Editing a nanobody against ATP synthase epsilon chain 2

An arginine stands beside a patch of leucine, phenylalanine and isoleucine side chains on ATP synthase epsilon chain 2 from Ralstonia nicotianae, setting a positive charge next to a greasy stretch of beta sheet. A nanobody directed at this surface is edited here in rounds, each made on the best design so far, the incumbent. All structures and outcomes come from a structural model, so they are plausible predictions that no measurement has confirmed.

Target sequence: MPLLTVDVVTAEERLYQGTAKFVVVPGTEGELGILPGHEPLLTRLRPGTVRVTLENDDEVILFVAGGFAHILPQEVILLADTAVRARDLDEAKAQQARKAAEELLQNSRSKIDYARAQAELAEAVAQLAAIERARRRRR

Starting nanobody: EVQLVESGGGLVQPGRSLTLSCAASGFPIDNYLMGWYRQAPGKQRELVAAIDGELTDYADSVKGRFTISRDNAKNSIYLQMNSLRPEDTALYYCAAYSSSSGSRYWGQGTQVTVSS

Here is the predicted structure of the unmutated complex.
Amino acid sequence: MPLLTVDVVTAEERLYQGTAKFVVVPGTEGELGILPGHEPLLTRLRPGTVRVTLENDDEVILFVAGGFAHILPQEVILLADTAVRARDLDEAKAQQARKAAEELLQNSRSKIDYARAQAELAEAVAQLAAIERARRRRR
Amino acid sequence: EVQLVESGGGLVQPGRSLTLSCAASGFPIDNYLMGWYRQAPGKQRELVAAIDGELTDYADSVKGRFTISRDNAKNSIYLQMNSLRPEDTALYYCAAYSSSSGSRYWGQGTQVTVSS
Repeated sequence: MPLLTVDVVTAEERLYQGTAKFVVVPGTEGELGILPGHEPLLTRLRPGTVRVTLENDDEVILFVAGGFAHILPQEVILLADTAVRARDLDEAKAQQARKAAEELLQNSRSKIDYARAQAELAEAVAQLAAIERARRRRR
Repeated sequence: EVQLVESGGGLVQPGRSLTLSCAASGFPIDNYLMGWYRQAPGKQRELVAAIDGELTDYADSVKGRFTISRDNAKNSIYLQMNSLRPEDTALYYCAAYSSSSGSRYWGQGTQVTVSS
């Protein structure tokens, strides 16, 4: 069975390294599914969930705040701006961040404040989605 | 002994151009995923542009204004920055990713300041 080497790397560290039979990444135009043998591609990531399906069908779920995916036939490298394993995300903190961003949007006084609040909201929502997906796997 | 040395930073007015250079030693760049990152004060380091062979991509904020290129004979990559804006002010880093070690090599950075 062909497998992919998967690396998730931030500026400071390699957050995850493993092998997978399938990887889903949050591309700018939608989720991108990657099987071994995929054509070489360098593309941007939006904030979202990365799903790594292992050979035994277990799933590793990560959140990325954006970055780039470097895809080769036997390798996927995610150069993430920020990344966290879903198991390490704090739901209460993510819900607080969402609420704070929603309040900031309601009270925005400039285009810069509004755009910043939207980016913070998008990140918080993506973190909550990654947490929820990890919980569904356990059910 | 891997080294990446950036140069070409400076103080420029908005709308002007700069070209950054990154000279690599201790490894041939044609076997590496190379990139330019930047870090503005109080912000996390972000990827601006990446190159591997003929594949390139850019952050949305610089697409259409910045061009990454490489010269394998000089073992260097470049970042042509046109139509510079104050929000492009940052310390710019050259980086190389090694898939065999899983490590990224970094330069010390070159400062770009865009102000009136």

Residues are numbered sequentially along each chain, without an antibody numbering scheme. At the start, the binder's L33 in CDR1 and L47 in the framework together cover target L42, F68, H70 and L79. CDR2 runs along target P40 to R44, and that arginine forms a salt bridge with binder D60. CDR3 lies over target D7, V9 and I77.

Round 1 makes the edit D57E in CDR2, and the design scores far above the start. The aspartate rests against target L42, T43 and F68 and hydrogen-bonds to the backbone of R44. Glutamate keeps all of this and also lies against R44, while binder Y37 gains contact with target A11. The extra methylene probably lets the same negative charge span this stretch more fully. The design becomes the incumbent.

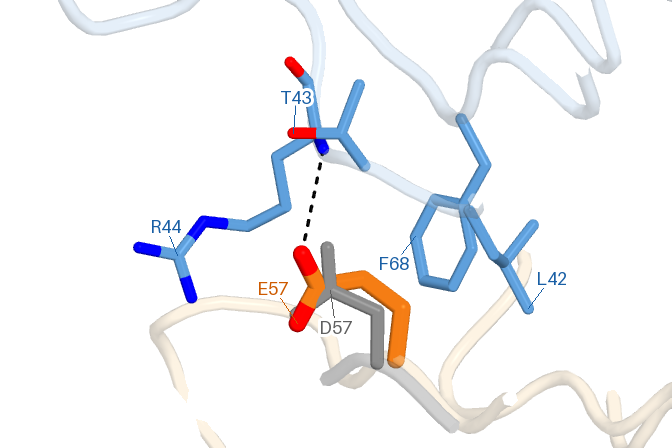
D57E is shown with the old side chain in gray, the new one in orange, and target L42, T43, R44 and F68 in blue. Dashes in these pictures mark polar contacts in a single prediction; only those that persist from model to model count as bonds in the text.

In round 2, S99A in CDR3 scores about level with the incumbent and is not kept. The serine only grazes target D7, E75 and I77, whereas alanine settles against I77. Binder Y97 also gains a hydrogen bond to target R14, but neither change brings a net benefit.

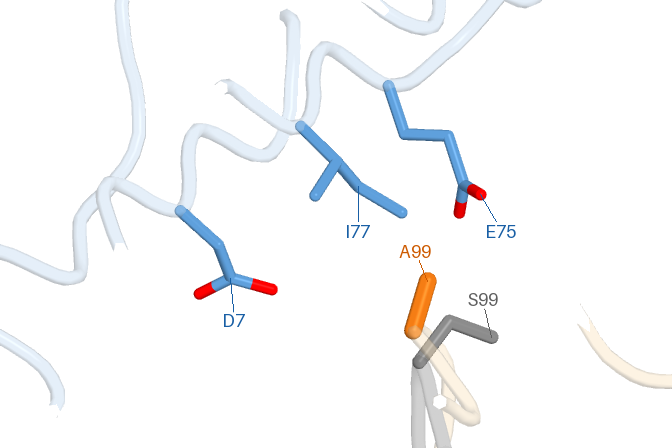
S99A is shown with target D7, E75 and I77.

Round 3 pairs S99A with G102N, also in CDR3, and is predicted to diminish binding. Alanine touches target E75 and I77. Glycine hydrogen-bonds to target R14 through its backbone, and asparagine both bonds to R14 and leans on it. Since S99A alone is neutral, G102N is the likely cost, although its contacts do not show why. Both edits are dropped.

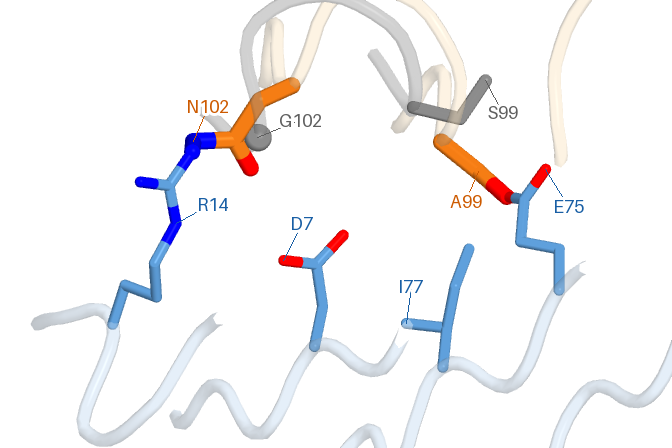
S99A and G102N are shown with target D7, R14, E75 and I77.

Y97H, S99A and G102S, combined in CDR3 in round 4, leave predicted binding about the same. Histidine reproduces the tyrosine's hydrogen bond to target D7 and its contacts with V9 and I77, suggesting that a smaller polar ring can serve here. Alanine again meets target I77, while S102 gives up the backbone bond to target R14. The incumbent stays.

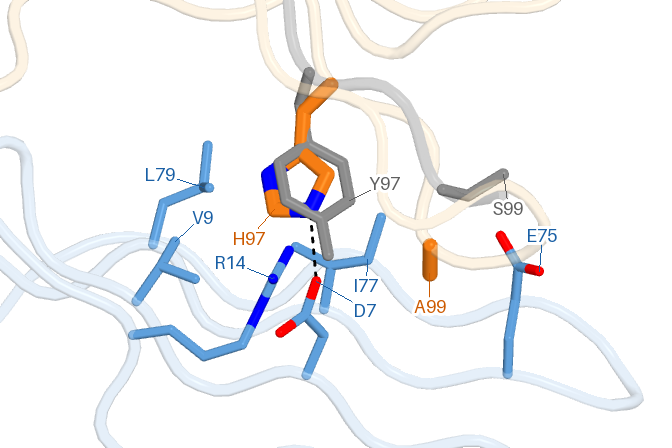
Y97H and S99A are shown with target D7, V9, R14, E75, I77 and L79.

Round 5 brings D52S in CDR2 together with Y97H and S101R in CDR3, and scores slightly above the incumbent. Serine preserves the aspartate's hydrogen bond to target H70. H97 now sits against target L79 in place of D7, V9 and I77, and R101 finds no lasting partner where serine brushed target R14. Binder L33 gains contact with target L42 and I77. The small gain cannot be assigned to one edit, and all three are carried forward.

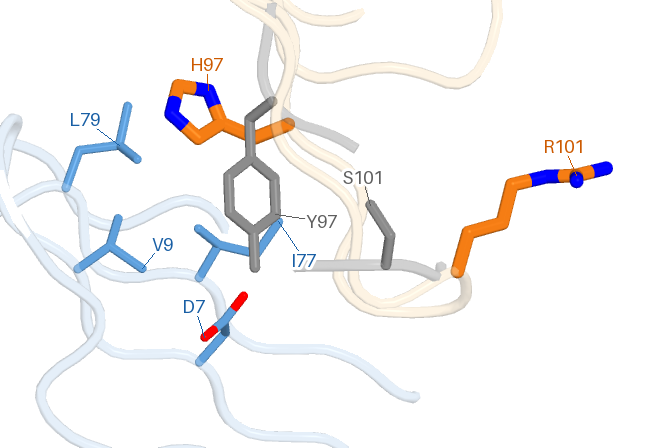
Y97H and S101R are shown with target D7, V9, I77 and L79.

With L55F in CDR2 plus H97I and S99K, round 6 scores far below the incumbent. Leucine covers target P40, L41 and L42, but phenylalanine here reaches only P40. I97 adds target I77 to L79. Lysine abandons the serine's place among target D7, E75 and I77, including a hydrogen bond to E75, and moves to H70 and L72. It may be too long for that space, though the edits are not separated. None is kept.

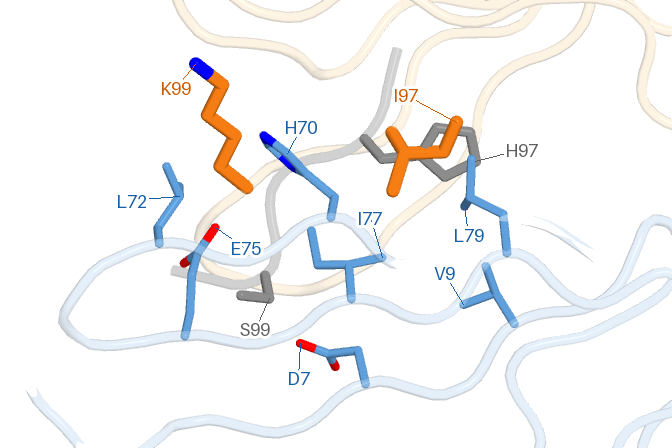
S99K and H97I are shown with target D7, V9, H70, L72, E75, I77 and L79.

Round 7 tries L33E and L55W, which are predicted to diminish binding greatly. The model cannot place this binder reliably, so there are no new contacts to read. In the incumbent, L33 lies on target L42, H70, I77 and L79, where burying a carboxylate would probably be costly. Tryptophan may also be too bulky beside target P40 to L42. The pair is discarded.

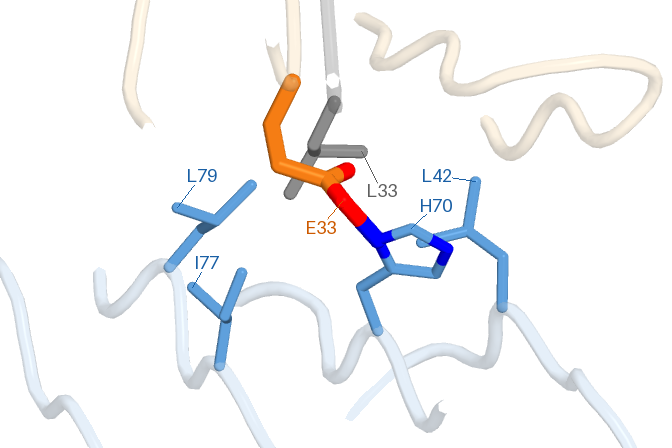
L33E is shown with target L42, H70, I77 and L79.

In round 8, N31D in CDR1 and S99A are predicted to boost binding. Position 31 has no persistent contact with the target before or after. Alanine loses the serine's hydrogen bond to target E75 but stays nestled among D7, E75 and I77. Nearby, binder H97 leaves target L79, meets V9 and hydrogen-bonds to D7. A better-seated CDR3 may account for the gain, but S99A was neutral in an earlier background and neither edit can take sole credit. Both enter the incumbent.

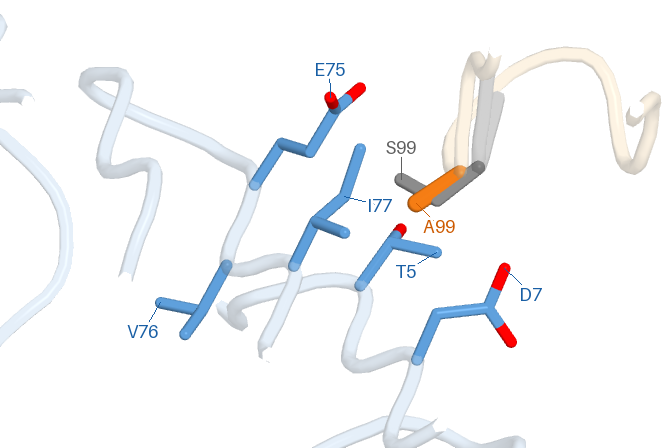
S99A is shown with target T5, D7, E75, V76 and I77.

Round 9 applies E57D, which scores below the incumbent. The shorter acid still touches target L42, R44 and F68 but loses T43. Binder L33 and A50 also come away from target L42 and F68, respectively. As in round 1, aspartate covers less of this stretch, which points to side-chain length as the difference. Glutamate is retained.

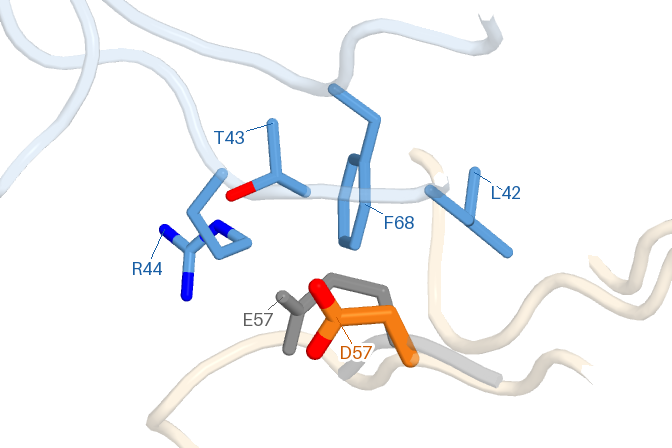
E57D is shown with target L42, T43, R44 and F68.

L55F and the CDR3 edit S98N, tested in round 10, score on a par with the incumbent and are not adopted. This time phenylalanine keeps the leucine's contacts with target P40, L41 and L42, and position 98 only skims target E75 and I77 with either side chain. An aromatic ring thus seems tolerable at 55, making it a less likely sole cause of the loss in round 6.

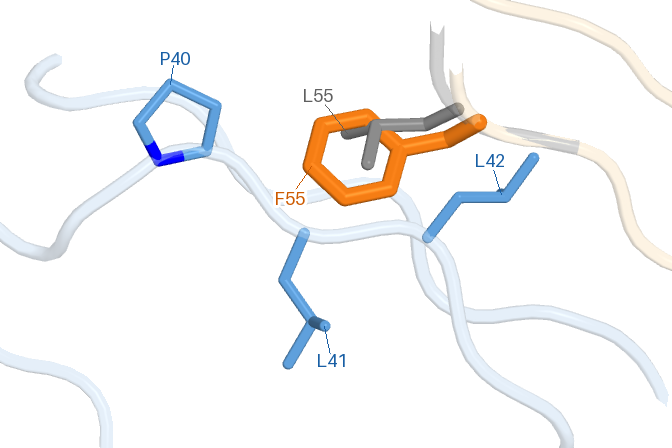
L55F is shown with target P40, L41 and L42.

Round 11 makes the single edit A99T, and it is predicted to diminish binding. Threonine holds on to target E75 and I77 but trades D7 for T5. Around it, binder S100 loses its backbone hydrogen bond to target E75, H97 fits less closely against target D7, and L33 loses target I77. The branched side chain probably nudges the loop out of place, and alanine stays.

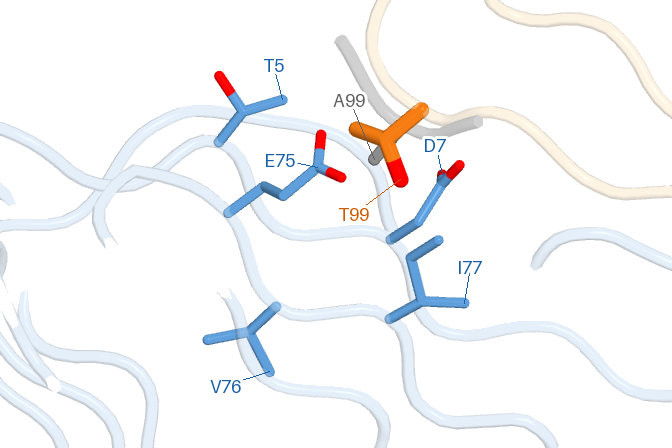
A99T is shown with target T5, D7, E75, V76 and I77.

The round 12 design, carrying P28T in CDR1 with E57M and H97Y, scores far below the incumbent and is set aside. Position 28 remains without a stable contact. Methionine touches the same target residues as glutamate, L42, T43, R44 and F68, but offers no negative charge near the arginine. Tyrosine keeps target V9 and gains L79, losing I77 and the hydrogen bond to D7. The missing charge, the missing bond or both could be responsible.

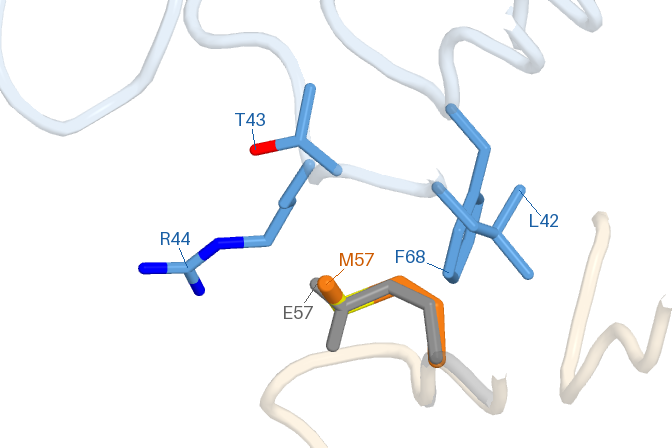
E57M is shown with target L42, T43, R44 and F68.

Round 13 combines E57D with G102S and scores below the incumbent. Aspartate again loses target T43, while position 102 exchanges a faint contact with target R14 for one with Q17. The result resembles that of E57D alone, so the shorter acid is probably enough to explain it. Neither edit is kept.

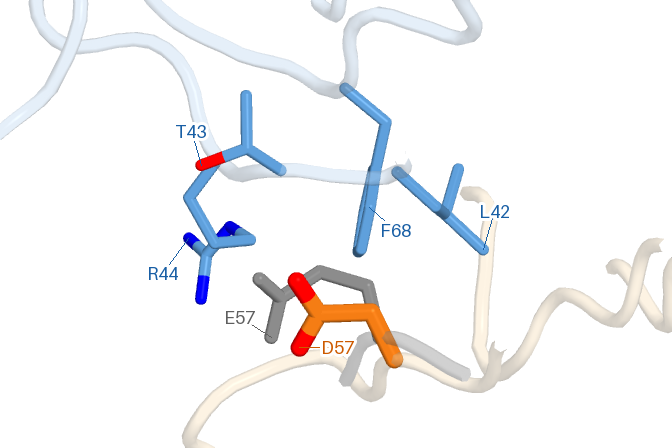
E57D is shown beside target L42, T43, R44 and F68.

In round 14, A50V in CDR2 with S100H and R104L in CDR3 is predicted to diminish binding. Valine meets target L42 where alanine met F68, and histidine preserves the serine's hydrogen bonding to target E75. Leucine gives up the arginine's contact with target V9 and its bond to the T10 backbone, merely brushing R14. That lost anchor is a plausible cause, though it is not isolated. The incumbent is unchanged.

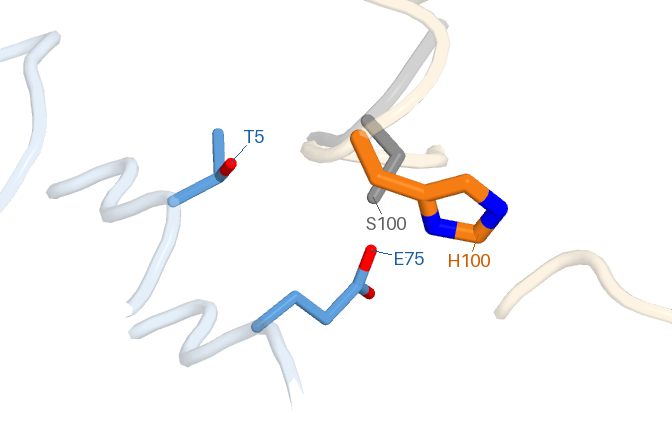
S100H is shown with target T5 and E75.

E57L and A99R together, in round 15, score far below the incumbent. Leucine retains the glutamate's neighbors, including target R44, without its charge. Arginine leaves target D7 and I77 and stretches to H70 and L72 while still touching E75, a shift much like that of lysine in round 6. Either edit could carry the loss, and both are dropped.

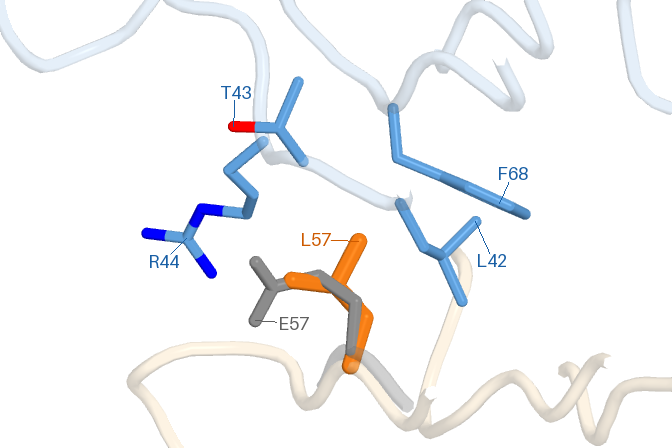
E57L is shown with target L42, T43, R44 and F68.

Round 16 introduces L33P and G102W, and is predicted to diminish binding sharply. Proline keeps target H70 and I77 and adds L72, but uncovers L42 and L79. Tryptophan reaches target T5, Q17 and G18, where glycine only grazed R14, and binder S52 loses its hydrogen bond to target H70. Poorer cover of the hydrophobic patch may be the cause, as may new bulk in CDR3. Neither edit is carried forward.

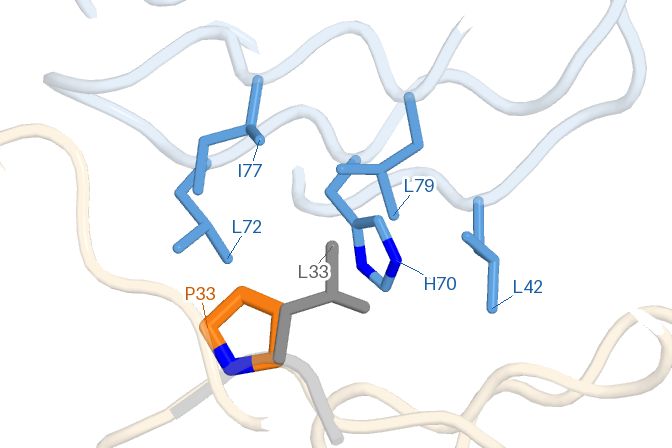
L33P is shown with target L42, H70, L72, I77 and L79.

The best design overall is the one from round 8, which carries N31D, D52S, D57E, Y97H, S99A and S101R. It scores far above the start, and its interface is predicted with confidence.

Final nanobody: EVQLVESGGGLVQPGRSLTLSCAASGFPIDDYLMGWYRQAPGKQRELVAAISGELTEYADSVKGRFTISRDNAKNSIYLQMNSLRPEDTALYYCAAHSASRGSRYWGQGTQVTVSS

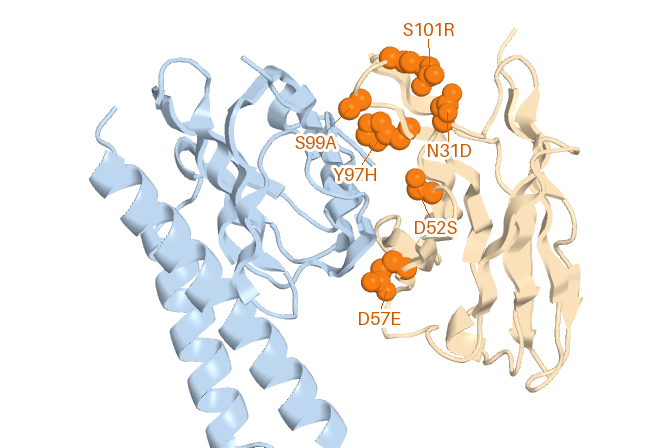
The final complex is shown with the target in pale blue, the binder in pale orange, and side chains that differ from the start as orange spheres.

The predictions favor a binder that covers the target's hydrophobic strands with nonpolar side chains. Leucines at binder positions 33 and 47 lie over target L42, F68, I77 and L79, and leucine at 55, or perhaps phenylalanine, covers target P40 to L42. The clearest single preference is for glutamate at binder position 57, apparently long enough to span target L42, T43, R44 and F68 while placing an acid near the arginine, which binder D60 also engages.

Around this center, the favored design has a small residue at binder position 99 and a rim of hydrogen bonds from binder to target: S52 to H70, H97 to D7, S100 to E75 and R104 to the T10 backbone. Its framework residues Y37, R45 and W106 gather around target A11, though no edit tests them.

The predictions disfavor a shorter acid at binder position 57, threonine at 99 and probably asparagine at 102. On the less direct evidence of combined edits, they also disfavor an uncharged residue at 57, a long basic one at 99, an acid or proline at 33, and loss of the arginine at 104.